Side chain by side chain: an antibody Fv against an acylphosphatase

The target is an acylphosphatase from Nitrososphaerota: MTNQRVRLFVTGRVQGVFFRQSLKAKSIQNNVFGWVKNLPDGRVECVLEGTGDNVSKLVKWAHVGPANSIVENVEIHDEEFNNEFSKFDVLY

The starting binder is an antibody Fv, with heavy (HC) and light (LC) variable domains: VH: QVQLVQSGAEVKKPGASVKVSCKAFGYSFTRHDIHWVRQAPGQGLEWVGWITPSLGLTNYAQKFQGRVTMTRDTSISTAYMELSRLRSDDTAVYYCARTDQDTAALEIWGQGTMVTVSS VL: DIQMTQSPSSVSASVGDRVTIACRASESSSLYFNWYQQRPGKAPQLLIYAATNLQSGVPSRFSGSGSGTDFTLTINSLQPEDFATYYCQQLYKRVSTFGGGTKLEIK

The site includes the target loop from Gln15 to Phe18, flanked by Arg13 on a strand and Arg20 on a helix. The target stretches around Pro40 and Asn68 also take part, as does its last residue, Tyr92. Numbering runs sequentially along each chain and follows no antibody scheme.

All structures and binding effects here are inferred by computation, not measured. Each design makes one replacement in the incumbent, the best design so far.

What does HC W50Y do? In CDR-H2, HC Trp50 lies against target Arg13. With tyrosine, predicted affinity is lower, and the starting design remains the incumbent. The variant cannot be placed reliably, but tryptophan's broader ring may be the better surface for an arginine to rest on.

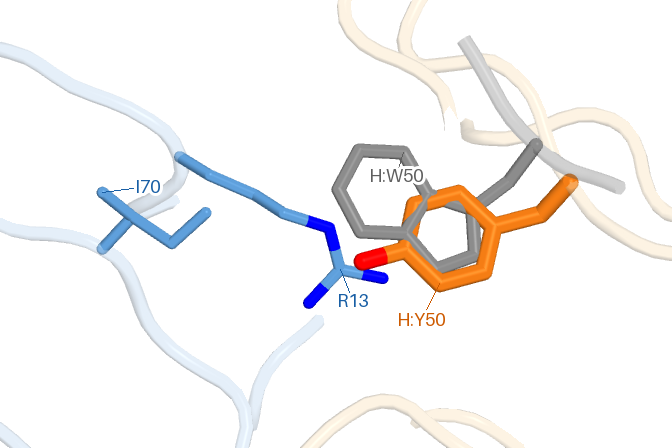
HC W50Y, with the old side chain in gray, the new one in orange, and target Arg13 and Ile70 in blue. Only one of the repeated predictions is pictured each time, with dashes for its possible hydrogen bonds; the description keeps to bonds found in a majority of the models.

How does HC T30L fare? In CDR-H1, HC Thr30 makes a hydrogen bond to the backbone of target Pro40. The replacement is predicted to boost binding, and this design becomes the incumbent. Leucine gives up the bond and leans on target Asp41. That packing is probably worth more than a hydrogen bond that water could also supply.

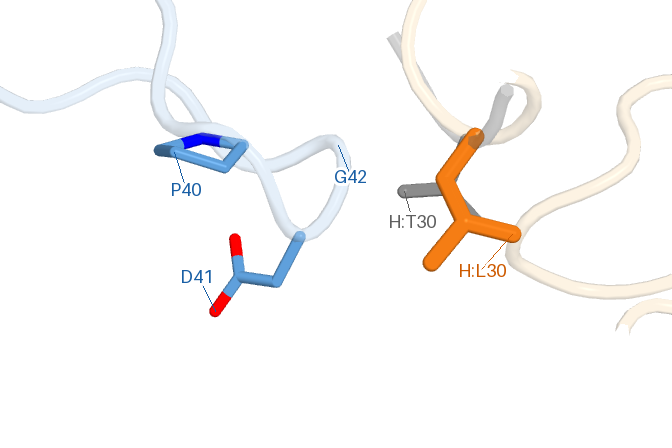
HC T30L beside target Pro40, Asp41 and Gly42.

What happens with LC Y32S? LC Tyr32, in CDR-L1, touches target Val17, Phe18 and Asn68 and hydrogen-bonds to the Val17 backbone. Predicted affinity is far lower, so tyrosine stays. No dependable structure emerges, though serine is presumably too short to cover that surface or put its hydroxyl in the same place.

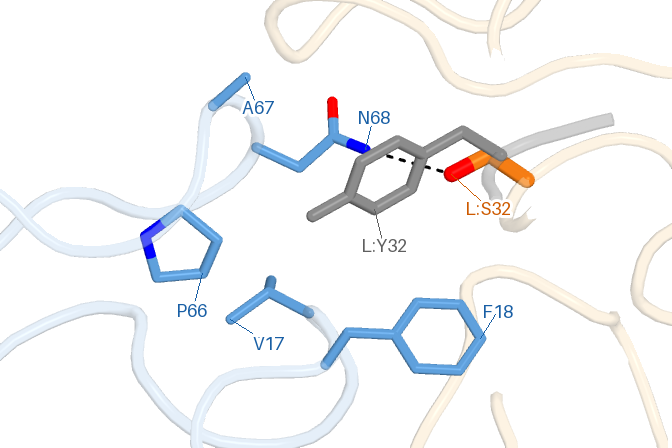
LC Y32S with target Val17, Phe18 and Pro66 to Asn68.

What comes of LC K93A? In CDR-L3, LC Lys93 hydrogen-bonds to target Asn68 through its own backbone. Predicted affinity is about the same, and the incumbent stands. Alanine makes the same backbone bond, which suggests that the lysine side chain contributes little.

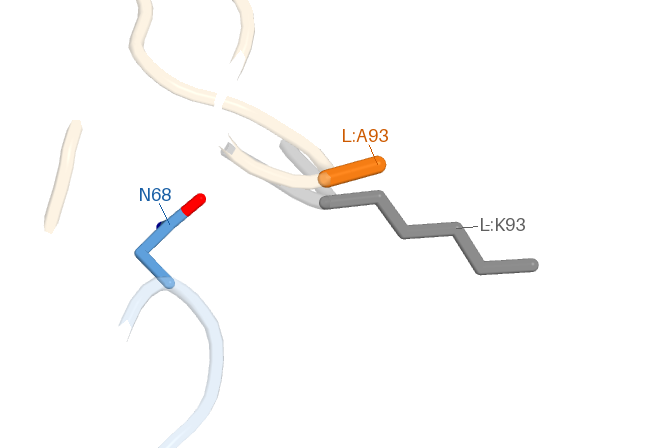
LC K93A next to target Asn68.

How about LC L91Y, in the same loop? LC Leu91 only grazes target Arg13 and Asn68. Tyrosine is predicted to diminish binding sharply and is not kept. Its contacts are uncertain, but a large, rigid ring may not fit the space between these target residues.

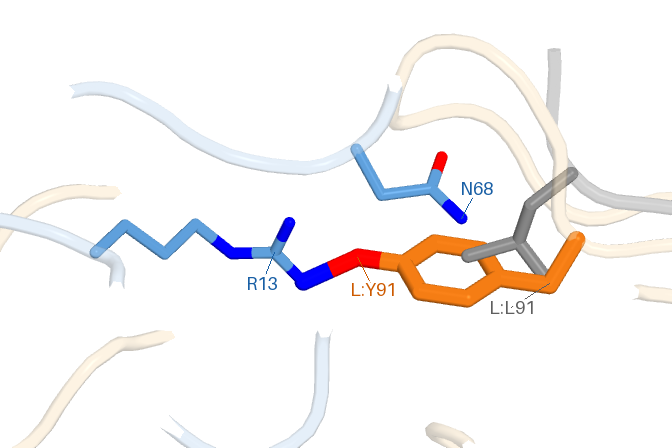
LC L91Y with target Arg13 and Asn68.

What does HC Q101W change in CDR-H3? HC Gln101 uses its backbone to hydrogen-bond with target Gly16 and Asn38, and it rests against target Tyr92. Predicted affinity is lower, so glutamine stays. Tryptophan preserves those contacts and adds packing against target Arg20 and Asn38, while neighboring HC Asp102 loses its packing against target Gln21. The extra bulk may disturb the loop by more than the new contacts repay.

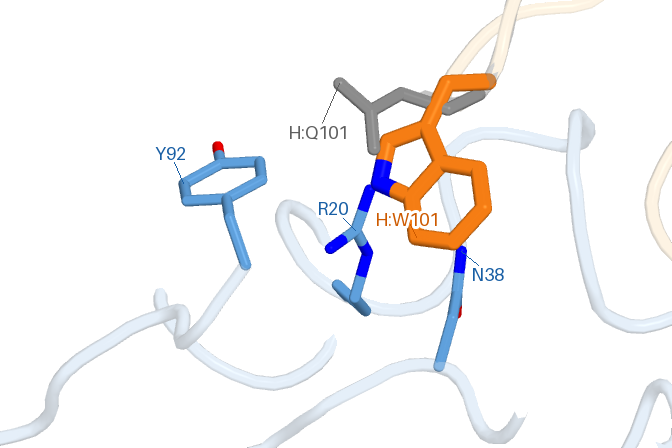
HC Q101W among target Arg20, Asn38 and Tyr92.

Where does LC R94K land? LC Arg94, in CDR-L3, lies along target Asn68 and Ile70. Its backbone bonds to Asn68, and its side chain to the backbone of target Ser69. Predicted binding is essentially unchanged, and the incumbent keeps arginine. Lysine loses the Ser69 bond but holds the rest, so that bond seems to matter little.

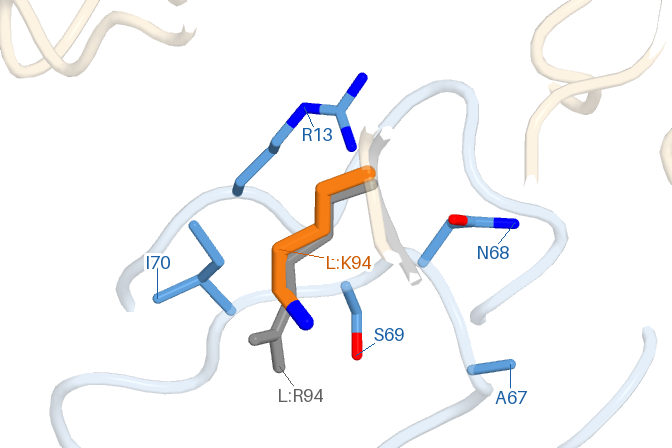
LC R94K with target Arg13 and Ala67 to Ile70.

What is the effect of HC D102L? In CDR-H3, HC Asp102 forms a salt bridge with target Arg20, touches and hydrogen-bonds to target Gln21 and Tyr92, and pairs backbone to backbone with target Phe18. Predicted affinity is far lower, and aspartate remains. The leucine design has no trustworthy pose. A hydrocarbon side chain can neither balance a charge nor accept hydrogen bonds, which likely explains the drop.

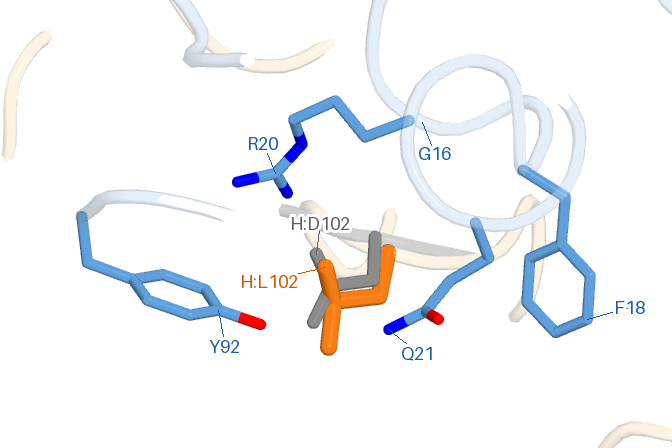
HC D102L with target Gly16, Phe18, Arg20, Gln21 and Tyr92.

How does HC R31T compare? HC Arg31, in CDR-H1, contacts target Gln15, Leu39 and Pro40 and hydrogen-bonds to the backbone of target Asn38. Predicted affinity is roughly level with the incumbent, which stays in place. Threonine retains only the Gln15 and Pro40 contacts. Perhaps arginine's additional contacts just offset the cost of ordering a long, flexible side chain.

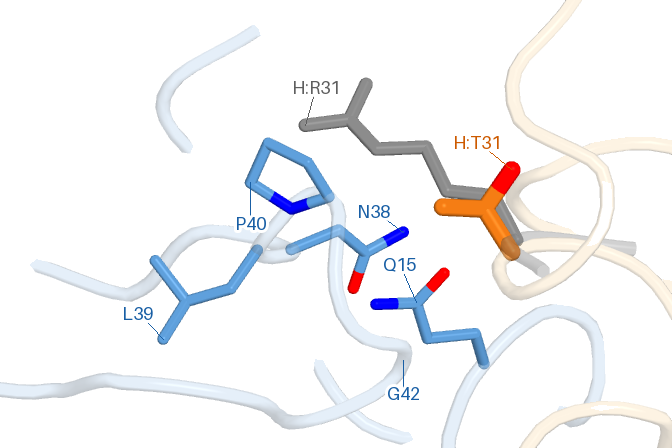
HC R31T near target Gln15, Asn38, Leu39 and Pro40.

What about LC Y32N? Asparagine takes the place of the ring that meets target Val17, Phe18 and Asn68. This replacement is predicted to diminish binding greatly, and it is set aside. Its position cannot be modelled with confidence. An amide can form hydrogen bonds, but probably cannot stand in for a broad aromatic face.

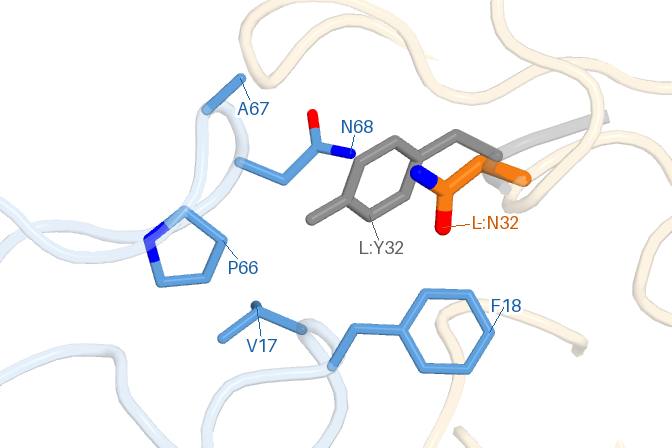
LC Y32N with target Val17, Phe18 and Pro66 to Asn68.

And LC Y32Q? Glutamine is a carbon longer than asparagine, and it replaces the same tyrosine that reaches the target Val17 backbone. Predicted affinity is again far lower than the incumbent's, so LC Tyr32 stays. Here too the structure is unresolved. Serine, asparagine and glutamine all fall short, suggesting that polarity is no substitute for the ring's shape and reach.

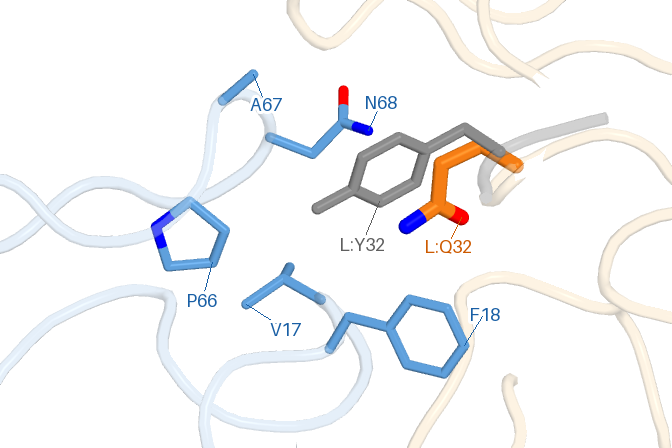
LC Y32Q with target Val17, Phe18 and Pro66 to Asn68.

What follows from LC Y92F? In CDR-L3, LC Tyr92 has only a glancing contact with target Asn68. Predicted affinity hardly moves, and the incumbent is retained. Phenylalanine brushes Asn68 just as lightly, so the hydroxyl appears to do little at the interface.

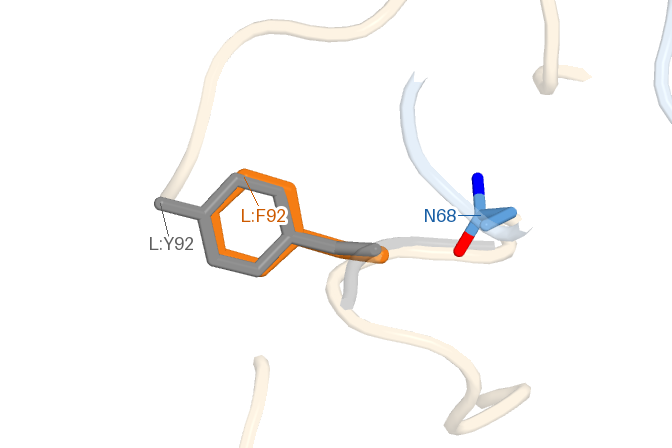
LC Y92F next to target Asn68.

How does HC D33Y turn out? HC Asp33, in CDR-H1, sits against target Arg13 and forms a salt bridge with it. With tyrosine, predicted affinity is much lower, so aspartate is kept. No reliable contacts can be assigned. The replacement removes a countercharge and adds bulk at once, and either could be responsible.

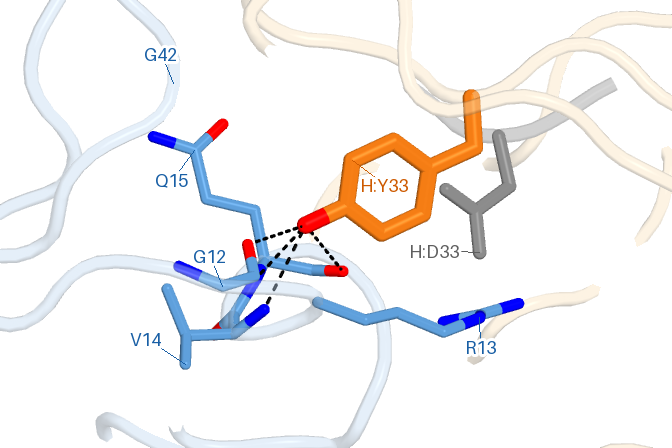
HC D33Y with target Gly12 to Gln15 and Gly42.

What does HC S28M bring to the same loop? HC Ser28 hydrogen-bonds to the backbone of target Pro40. Predicted binding is about equal, and serine stays. Methionine trades the bond for packing against Pro40, while HC Gln101 gains a hydrogen bond to target Arg20. The gains and the loss seem to cancel.

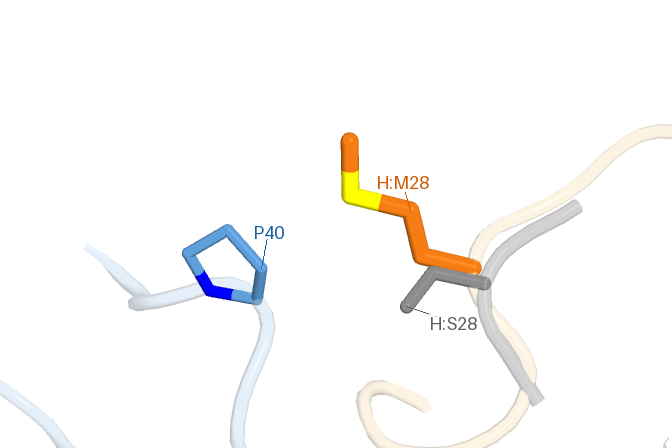
HC S28M beside target Pro40.

What happens with HC T103F? In CDR-H3, HC Thr103 rests against target Phe18. Phenylalanine is predicted to diminish binding, leaving the incumbent as it is. Aromatic rings often pair well, but no convincing arrangement is found here. A ring may be too large where this loop runs so close to the target.

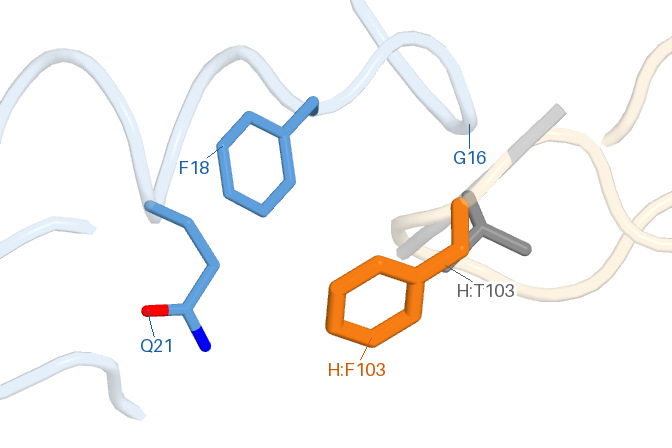
HC T103F with target Gly16, Phe18 and Gln21.

How does LC L91E fare? The incumbent still has LC Leu91, in faint contact with target Arg13 and Asn68. Predicted affinity is far higher, and this design becomes the incumbent, carrying HC T30L with it. Glutamate forms a salt bridge with Arg13, settles against Asn68 and bonds to it through the backbone. HC Asp33 loses its packing against Arg13 but keeps its salt bridge, so both chains now offer that arginine an acid. The gain likely comes from a complementary charge on a flexible side chain, which neither leucine nor tyrosine provides.

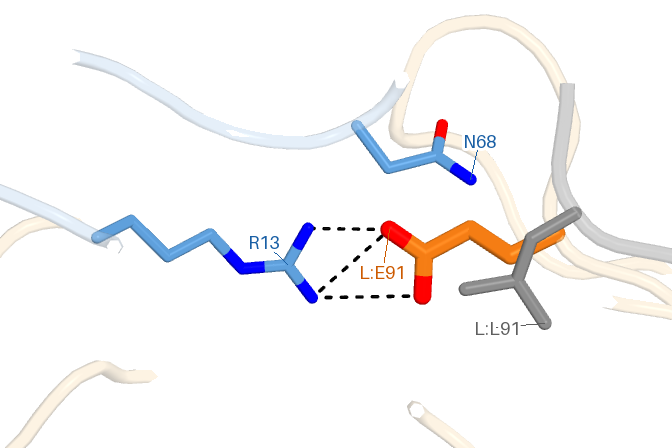
LC L91E with target Arg13 and Asn68.

What is the effect of HC A104G? In CDR-H3, HC Ala104 shares a backbone-to-backbone hydrogen bond with target Gly16. Removing its methyl group is predicted to boost binding, and the design takes over as incumbent. Glycine keeps the bond, and HC Gln101 loses its packing against target Tyr92, so the contacts do not explain the gain. Glycine may let the loop adopt a less strained shape.

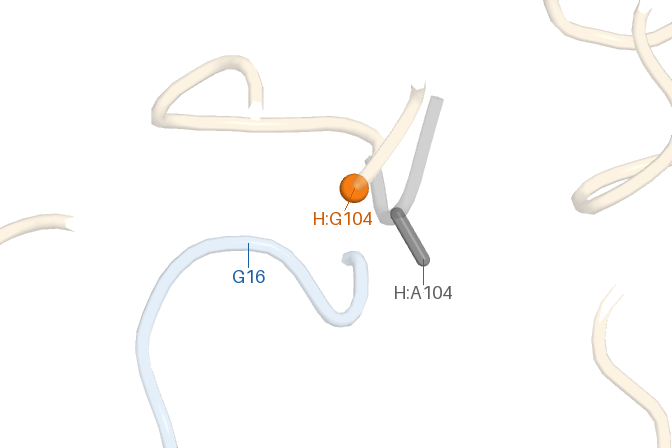
HC A104G next to target Gly16.

What does HC T103G do next door? It removes the threonine side chain that touches target Phe18. Predicted affinity is about the same, so the incumbent keeps HC Thr103. Glycine only skims target Gly16, Val17 and Phe18, and its neighbors adjust. HC Gln101 gains a backbone bond to target Arg20 and regains contact with target Tyr92. HC Asp102 picks up packing against Phe18, but loses its packing against target Gln21 and its bond to Tyr92. These shifts may balance out, and the position appears to tolerate shrinking better than added bulk.

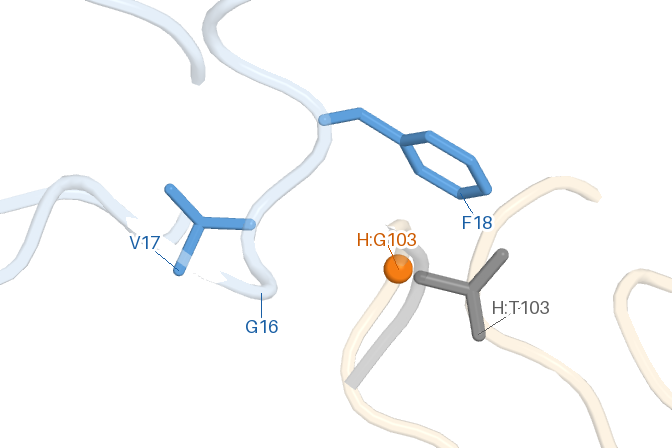
HC T103G with target Gly16, Val17 and Phe18.

The best design overall combines HC T30L, HC A104G and LC L91E, and its predicted affinity is far higher than that of the start: VH: QVQLVQSGAEVKKPGASVKVSCKAFGYSFLRHDIHWVRQAPGQGLEWVGWITPSLGLTNYAQKFQGRVTMTRDTSISTAYMELSRLRSDDTAVYYCARTDQDTGALEIWGQGTMVTVSS VL: DIQMTQSPSSVSASVGDRVTIACRASESSSLYFNWYQQRPGKAPQLLIYAATNLQSGVPSRFSGSGSGTDFTLTINSLQPEDFATYYCQQEYKRVSTFGGGTKLEIK

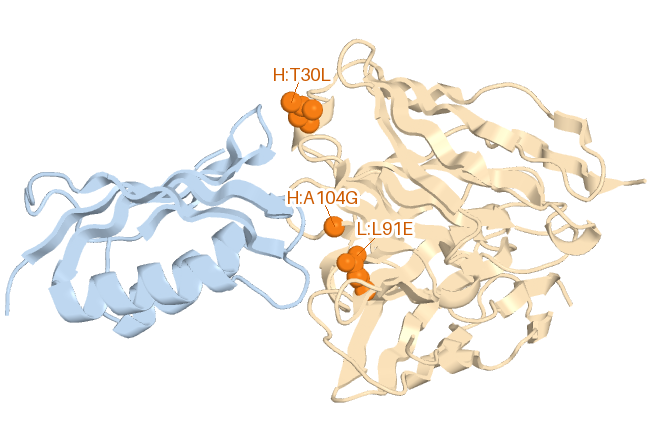
The whole final complex, with the target in pale blue, the binder in pale orange and the side chains that differ from the start as orange spheres.

The predictions favor a binder that meets this target's arginines with acids. Target Arg13 is best served by HC Asp33 and LC Glu91 together, with the broad ring of HC Trp50 alongside. Target Arg20 pairs with HC Asp102, which also bonds to target Gln21 and Tyr92. The patch formed by target Val17, Phe18 and Asn68 favors tyrosine at LC 32.

Along the target's Gly16 loop, CDR-H3 makes many of its contacts through the backbone, and the predictions favor glycine at HC 104 and a small residue at HC 103. Near target Asp41, they prefer leucine to threonine at HC 30. HC 28, HC 31 and LC 92 to 94 tolerate the replacements tried, even where a hydrogen bond is lost.

The predictions argue against exchanging the acids at HC 33 or HC 102 for larger uncharged residues, shrinking the ring at HC 50, or putting a smaller polar side chain at LC 32. They also disfavor adding aromatic bulk at LC 91, HC 101 or HC 103, even when, as at HC 101, it makes new contacts.